# Fitting a nanobody around a tyrosine on phosphoribosyl-ATP pyrophosphatase

A tyrosine, offering both an aromatic face and a polar tip, marked this site on phosphoribosyl-ATP pyrophosphatase from Gammaproteobacteria. It sat on a helix just beyond a short loop, with charged residues on the helices nearby.

Target sequence: MNKEITFLINLEKIINERQKNPVDLSYTAQLFKAGKKRIAQKVGEEGVELAIAGATGSRDEIIDESADLLYHLLVLLADQKISLSDISKRLEGRNKKIKQNV

Starting nanobody: EVQLVESGGGLVQPGGSLRLSCAASGRLSGIKVMGWYRQAPGKGRELVAGIFLALGTTGYADSVKGRFTISRDNAKNTLYLQMNSLRPEDTAVYYCAFSYSPYAMENSDGADYWGQGTLVTVSS

Co-folded model of the target and the binder:
Amino acid sequence: MNKEITFLINLEKIINERQKNPVDLSYTAQLFKAGKKRIAQKVGEEGVELAIAGATGSRDEIIDESADLLYHLLVLLADQKISLSDISKRLEGRNKKIKQNV
Amino acid sequence: EVQLVESGGGLVQPGGSLRLSCAASGRLSGIKVMGWYRQAPGKGRELVAGIFLALGTTGYADSVKGRFTISRDNAKNTLYLQMNSLRPEDTAVYYCAFSYSPYAMENSDGADYWGQGTLVTVSS
């Protein structure tokens, strides 16, 4: 069950490795080289693609665009030295506050 | 679905040149990466050249930089690999590959669509 979700941690490691050891044949390395404005643009583009898929697309299209958005989000986070763990801790903290107030 | 058909392989002497072609058909909308892989006998498949459509850039393996050029003809939906200054170590089956995901081609079998391969043999 957690194997598929745990892959997101492995993907983050792969992305970090590409940032540290850039190679010409890596889209990820080229994206880091292009810089933060280009990375931010890609996140926005994939967000719009997902919104379109969510409104009018098939299940497979929604899954594909969600994967693309998640990937570029992880690249953006790595570029800013923010981890997936940092995001999860923030979300967990918000959820604990909700339970305490209910 | 996408269908890819490679052609242009053959036997060539060291120092020679070949141009591989990959004719693409089917639904090409949404393709983000186009590339050439090769697999030498007893070796794993490796990406040698790619076009990253989302960034408008190309990339090459260090072993082929300066000798190989990837290009495409959008009107014909054809991907090319110009291979110059060929060496015996370039001997391999060459595969054309397309992907909807630009990051999937960072591994040897991550592309969504593959051609059947075309054999290039470089020997004196």

Nothing was measured in a lab: structures and outcomes alike were computed predictions. Numbering runs sequentially along each chain, without an antibody scheme, and mutations always belong to the nanobody. Each mutant was built on, and compared with, the best design so far, called the incumbent.

## Mutant 1

Tyrosine went in place of Gly50 in CDR2, and valine in place of Pro102 in CDR3. The glycine had grazed target Leu25, while the proline rested on the site's tyrosine, Tyr27. The pair was predicted to be strongly detrimental to binding. No reliable pose emerged, but a large ring may not have fitted where glycine had no side chain.

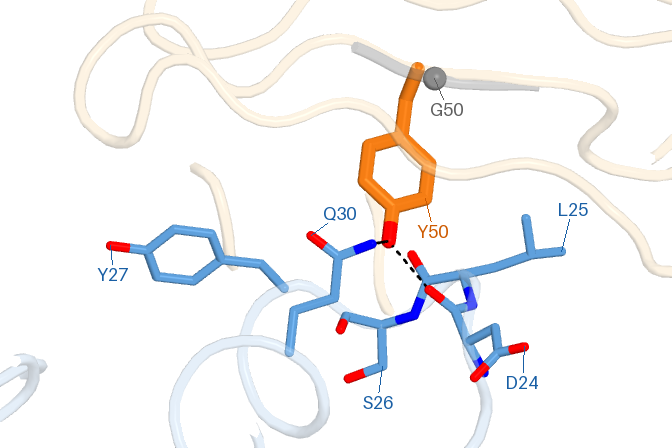
Tyrosine in place of Gly50 near target Leu25 and Tyr27, with the old side chain gray, the new one orange and target residues blue. Each close-up shows one of several predicted models, with close polar atoms joined by dashes; the text goes by what most predictions agree on, which may be fewer bonds.

## Mutant 2

This mutant had methionine in place of Phe52 and phenylalanine in place of both Tyr100 and Tyr103. Phe52 had packed against target Leu25, Tyr27 and Gln30. In CDR3, Tyr100 had brushed target Asp68, while Tyr103 hydrogen-bonded to it and leaned on Tyr71.

Computed scoring placed the mutant below the incumbent. Met52 kept the old partners and added Ser26, Phe100 made no steady contact, and Phe103 touched Tyr27 and Tyr71 but could not bond to Asp68. Nanobody Lys32 paired with that aspartate instead. Flexible methionine may have fitted less snugly than a flat ring.

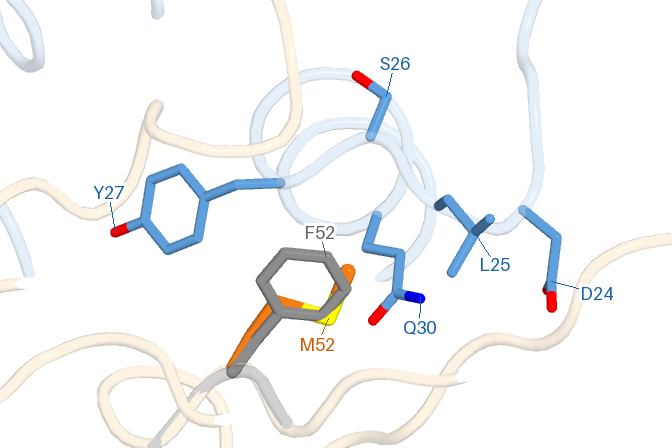
Methionine in place of Phe52, with target Leu25, Ser26, Tyr27 and Gln30.

## Mutant 3

Leucine went in place of Phe52, histidine in place of Ser101, and asparagine in place of Glu106. The serine had only skimmed target Asp68, but the CDR3 glutamate had formed a salt bridge with Arg18 and hydrogen bonds along Ser26 to Thr28. Predicted affinity fell, and the pose was uncertain. Shorter, neutral asparagine could not supply that salt bridge, although either companion mutation might also have hurt.

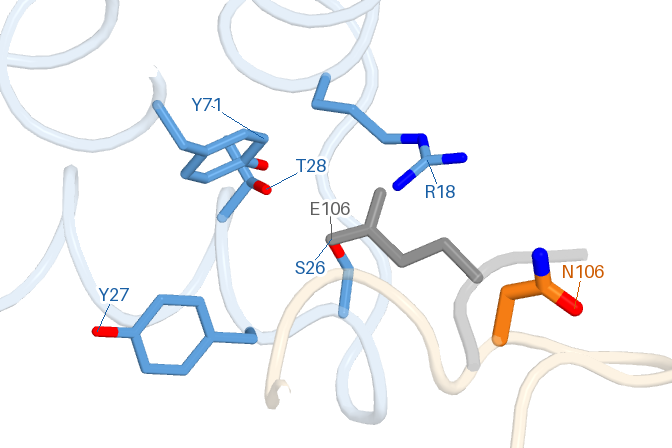
Asparagine in place of Glu106, with target Arg18, Ser26, Tyr27 and Thr28.

## Mutant 4

Glutamine went in place of Lys32 in CDR1, alanine in place of Ser101, and methionine in place of Tyr103. All had met target Asp68, though only the tyrosine bonded to it. The model suggested a roughly neutral effect on binding, and the incumbent stayed. Gln32 and Ala101 made no lasting contact, while Met103 still packed against target Tyr71. The Asp68 bond seemed dispensable here, perhaps because hydrophobic packing remained.

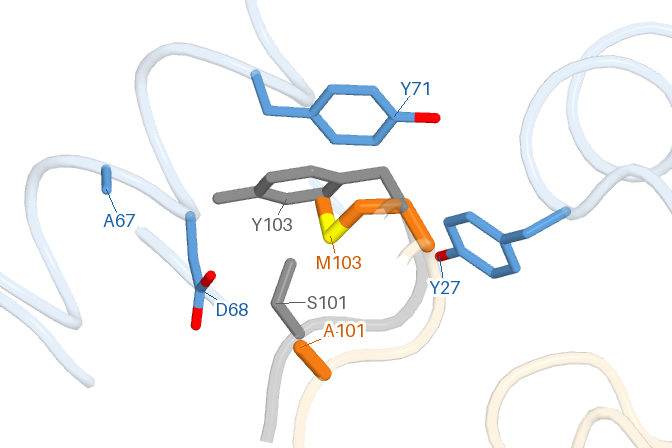
Methionine in place of Tyr103 and alanine in place of Ser101, with target Asp68 and Tyr71.

## Mutant 5

In CDR2, glutamine went in place of Phe52 and phenylalanine in place of Leu55. Both original residues had touched target Tyr27 and Gln30, with the leucine also reaching Leu31 and Arg38. The prediction ranked this pair below the incumbent. It gave no trustworthy pose, but a polar amide at 52 and a bulkier ring at 55 could each have disturbed the packing.

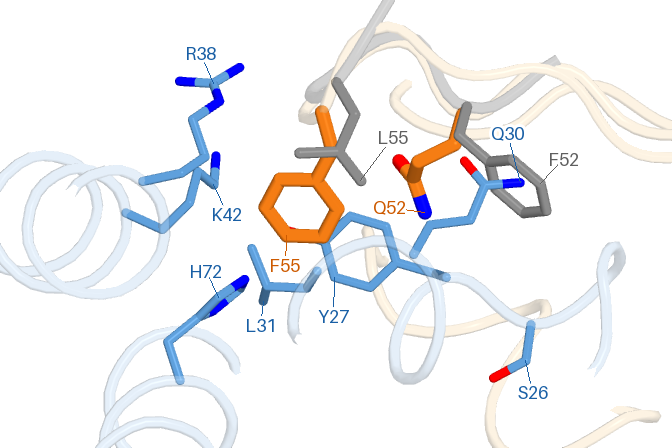
Phenylalanine in place of Leu55 and glutamine in place of Phe52, laid onto the earlier pose beside target Tyr27, Gln30, Leu31 and Arg38.

## Mutant 6

Glutamate went in place of Thr58, whose CDR2 backbone bonded to target Gln30, and valine in place of Pro102, which lay against Tyr27. Modelled affinity stayed about level, so neither was kept. Glu58 preserved the bond, as a backbone contact would allow. Val102 touched target Tyr27 and Tyr71, while Tyr103 lost its bond to Asp68. Tolerance of valine here made Tyr50 the likelier problem in mutant 1.

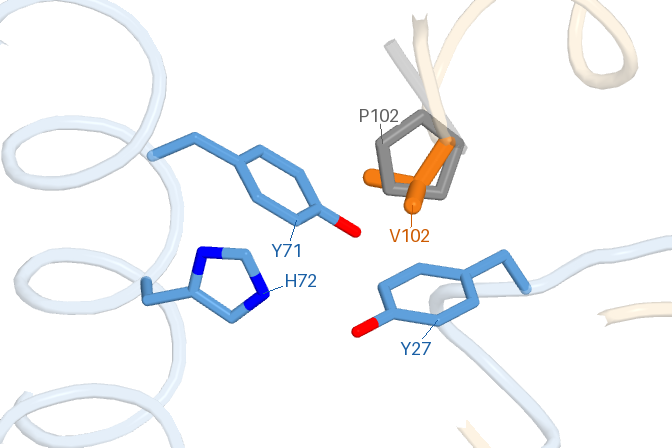
Valine in place of Pro102, with target Tyr27, Tyr71 and His72.

## Mutant 7

This mutant carried phenylalanine in place of Leu55, glutamine in place of Thr58, and aspartate in place of Tyr103. These positions had held the target's Tyr27–Leu31 patch, Gln30, and Asp68 with Tyr71, respectively. The combination was predicted to harm binding severely, and no dependable pose formed. Asp103 would have traded packing for a negative charge near Asp68, possibly compounding crowding from Phe55.

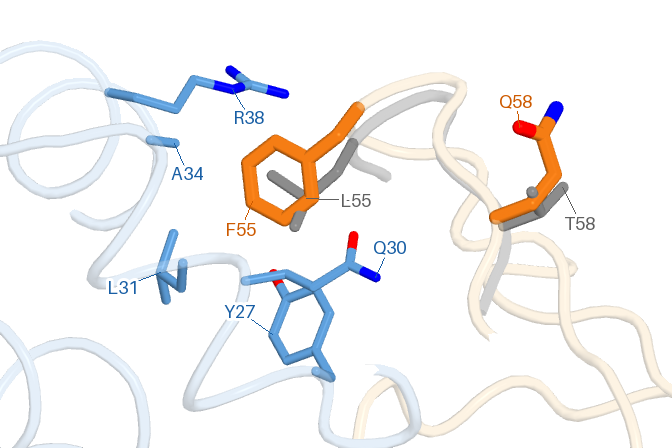
Phenylalanine in place of Leu55 and glutamine in place of Thr58, with target Tyr27, Gln30, Leu31 and Arg38.

## Mutant 8

Asparagine went in place of Phe52, the ring against target Leu25 and Tyr27, and lysine in place of Ser101, at the edge of Asp68. Computed scoring put the pair beneath the incumbent, without a settled pose. Any attraction between lysine and Asp68 may have been outweighed by losing the ring.

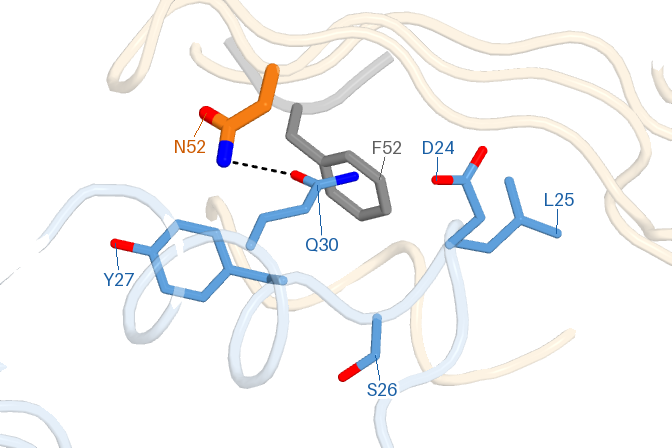
Asparagine in place of Phe52, with target Leu25, Tyr27 and Gln30.

## Mutant 9

Arginine went in place of Gly30, a CDR1 residue with no steady target contact, and valine in place of Ser101, which grazed Asp68. Predicted affinity rose, and this mutant became the incumbent. Arg30 formed a salt bridge with target Glu65, while Val101 made no persistent contact. A long, positive side chain plausibly suited this acidic helix, though valine could have helped by shaping CDR3.

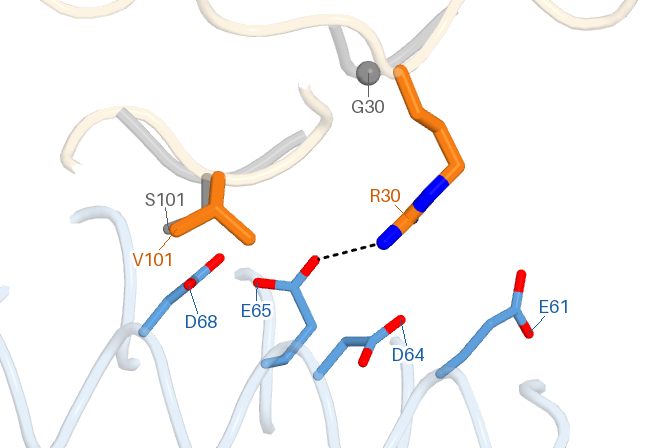
Arginine in place of Gly30 and valine in place of Ser101, with target Glu61, Asp64, Glu65 and Asp68.

## Mutant 10

Alanine went in place of Val33 in CDR1, serine in place of Ala54 in CDR2, and asparagine in place of Asp109 in CDR3. Only Ala54 had engaged the target, touching Tyr27 and bonding to Arg38 through its backbone.

The set was predicted to benefit binding and was carried forward. Ser54 kept the backbone bond, while Ala33 and Asn109 made no steady contact. Elsewhere, Lys32 paired with target Glu46, Phe52 reached Ser26 and Tyr103 reached His72, although Glu106 lost its bonds to Tyr27 and Thr28. The interface may have resettled, with no single mutation clearly responsible.

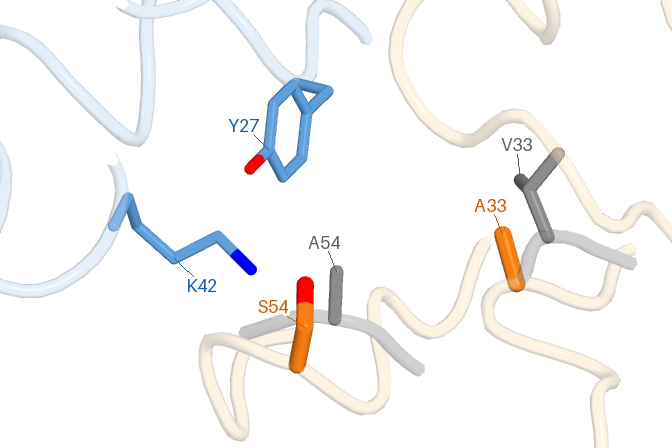
Serine in place of Ala54 and alanine in place of Val33, with target Tyr27 and Lys42.

## Mutant 11

Phenylalanine went in place of both Tyr103 and Glu106. The tyrosine had packed among target Tyr27, Tyr71 and His72 and bonded to Asp68, while the glutamate held Arg18 and Ser26.

The prediction placed this mutant far below the incumbent. Phe103 retained Tyr27 and Tyr71, and Phe106 lay against Arg18, Val23 and Leu25, but the polar links from both positions vanished. Since earlier mutants had tolerated losing the Asp68 bond, removing the charge at 106 seemed the likelier cost.

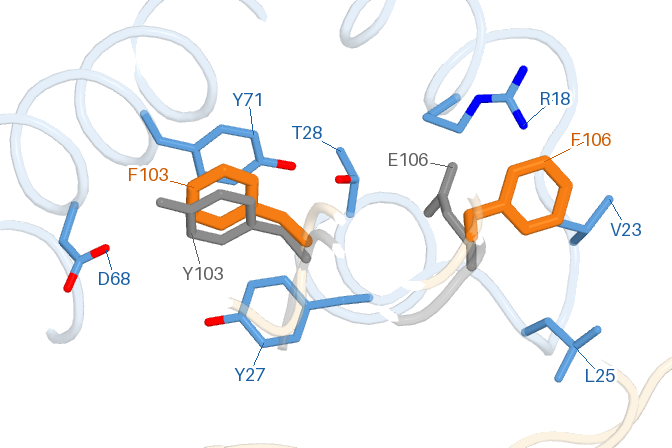
Phenylalanine in place of Tyr103 and Glu106, with target Arg18, Leu25, Asp68 and Tyr71.

## Mutant 12

Within CDR3, valine went in place of Ala104, and glycine in place of both Asn107 and Ala111. None had made steady contact with the target. Modelled affinity rose, making this the new incumbent. The new residues also lacked steady contacts, though Ser54 now packed against target Lys42. Direct contacts did not explain the gain; the glycines may have eased the loop's shape.

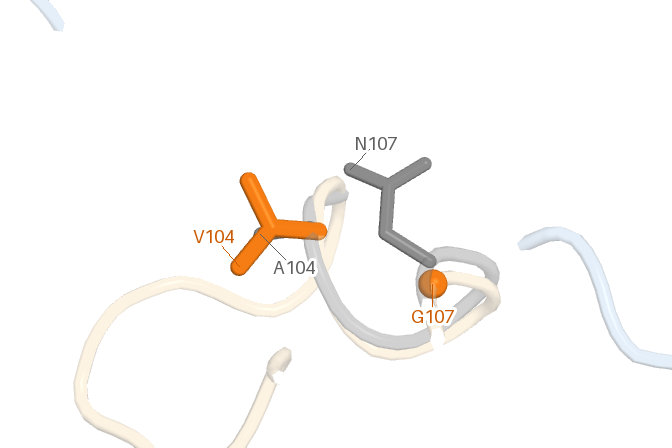
Glycine in place of Asn107 and valine in place of Ala104, with no target residue close enough to draw.

## Mutant 13

Glycine went in place of Arg30 and valine in place of Ala33, restoring the starting residues, along with leucine in place of Val104. Of these positions, only Arg30 had touched the target, by now just brushing Glu65.

The set was predicted to be highly detrimental. None of the replacements made steady contact, yet Ser54 lost its hydrogen bond and packing with target Lys42, and Phe52 lost Ser26. These positions may have supported the binding loops indirectly.

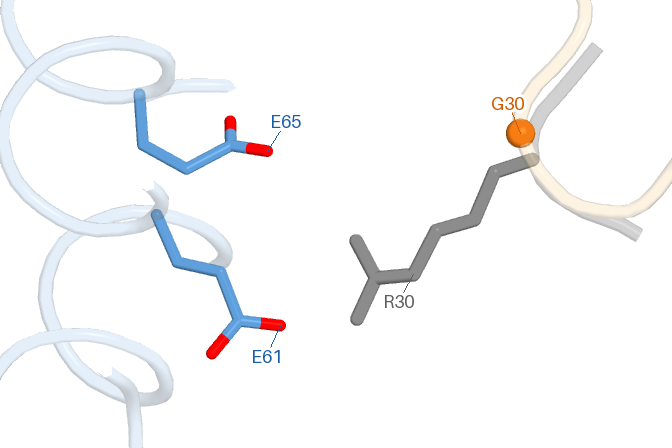
Glycine in place of Arg30, with target Glu61 and Glu65.

## Mutant 14

Aspartate went in place of Arg30, near target Glu65, valine in place of Leu55, and phenylalanine in place of Pro102. The latter positions had both packed against Tyr27. Computed scoring left the mutant far beneath the incumbent, with no credible pose. Charge repulsion at 30, shorter reach at 55 and excess bulk at 102 were all possible causes.

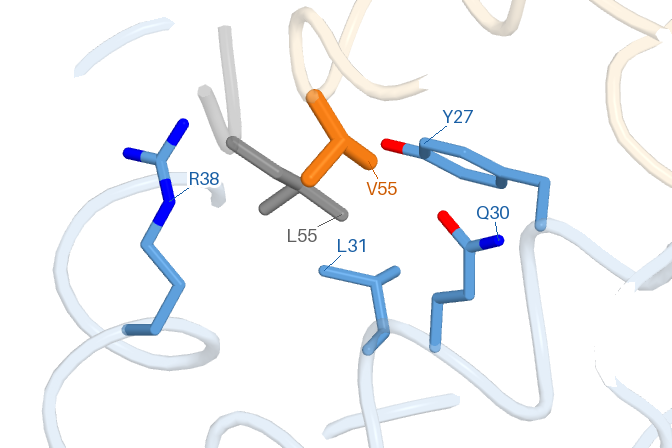
Valine in place of Leu55, with target Tyr27, Gln30, Leu31 and Arg38.

## Mutant 15

Glycine went in place of Phe52, proline in place of Ser54, and phenylalanine in place of Leu55. Together, the originals had spanned the target from Leu25 to Lys42. Predicted affinity fell sharply, and the pose was unresolved. Glycine removed a packing surface and proline a hydroxyl, and both could have reshaped CDR2.

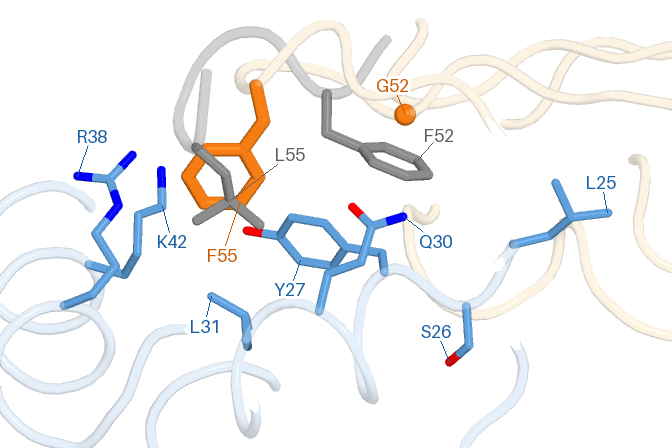
Phenylalanine in place of Leu55 and glycine in place of Phe52, with target Leu25, Tyr27, Gln30 and Arg38.

## Mutant 16

Isoleucine went in place of Phe52, glutamine in place of Leu55, and phenylalanine in place of Tyr103. All the originals had touched target Tyr27. The combination was expected to weaken binding greatly, and it yielded no reliable pose. Changing shape at 52 and polarity at 55 probably disrupted the fit around that tyrosine.

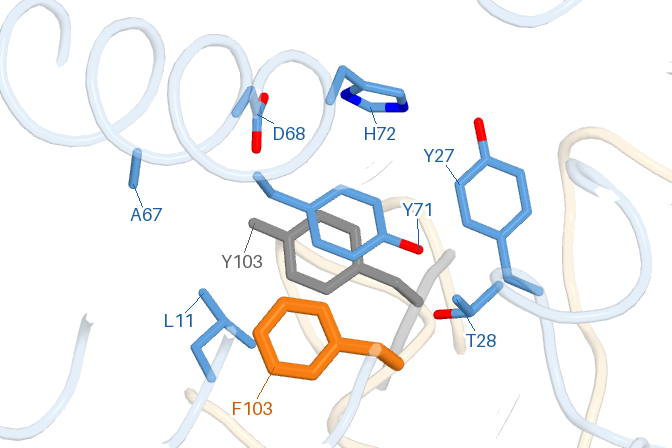
Phenylalanine in place of Tyr103, with target Tyr27, Asp68, Tyr71 and His72.

## What the target wanted

The best design was mutant 12, predicted to bind far better than the start, with a confidently modelled interface. It carried Arg30, Ala33, Ser54, Val101, Val104, Gly107, Asn109 and Gly111.

Final nanobody: EVQLVESGGGLVQPGGSLRLSCAASGRLSRIKAMGWYRQAPGKGRELVAGIFLSLGTTGYADSVKGRFTISRDNAKNTLYLQMNSLRPEDTAVYYCAFSYVPYVMEGSNGGDYWGQGTLVTVSS

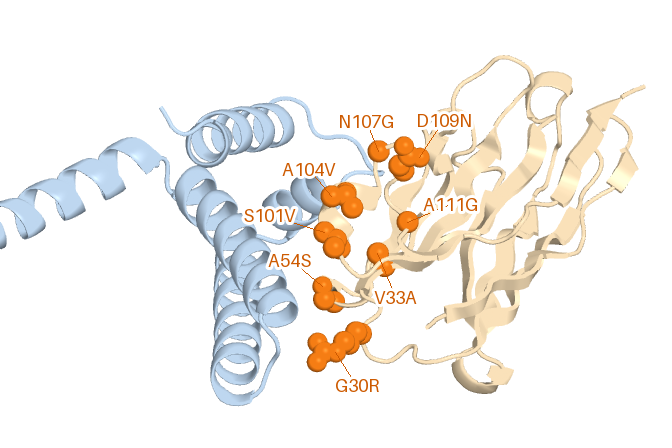
The final complex, with the target pale blue, the nanobody pale orange and side chains that differ from the start as orange spheres.

The predictions favored enclosing target Tyr27 with an aromatic Phe52, an aliphatic Leu55, a compact residue at 102 and a sizeable, largely hydrophobic one at 103. Around this core, they favored a negative Glu106 facing target Arg18, a small polar Ser54 beside Lys42, and positive CDR1 residues toward the acidic helices, where Lys32 finally paired with Glu49. Thr57 and the backbone at 58 held target Gln30, while framework Leu47, Tyr60 and Lys65 met the Asp24–Leu25 loop.

The predictions disfavored every mutant that replaced Phe52, Leu55 or Glu106, and those with bulk at 50 or 102 or an acid at 30 or 103. Because mutations always came in groups, these were patterns rather than isolated effects. Overall, the predictions favored preserving the core and adjusting the loop residues around it.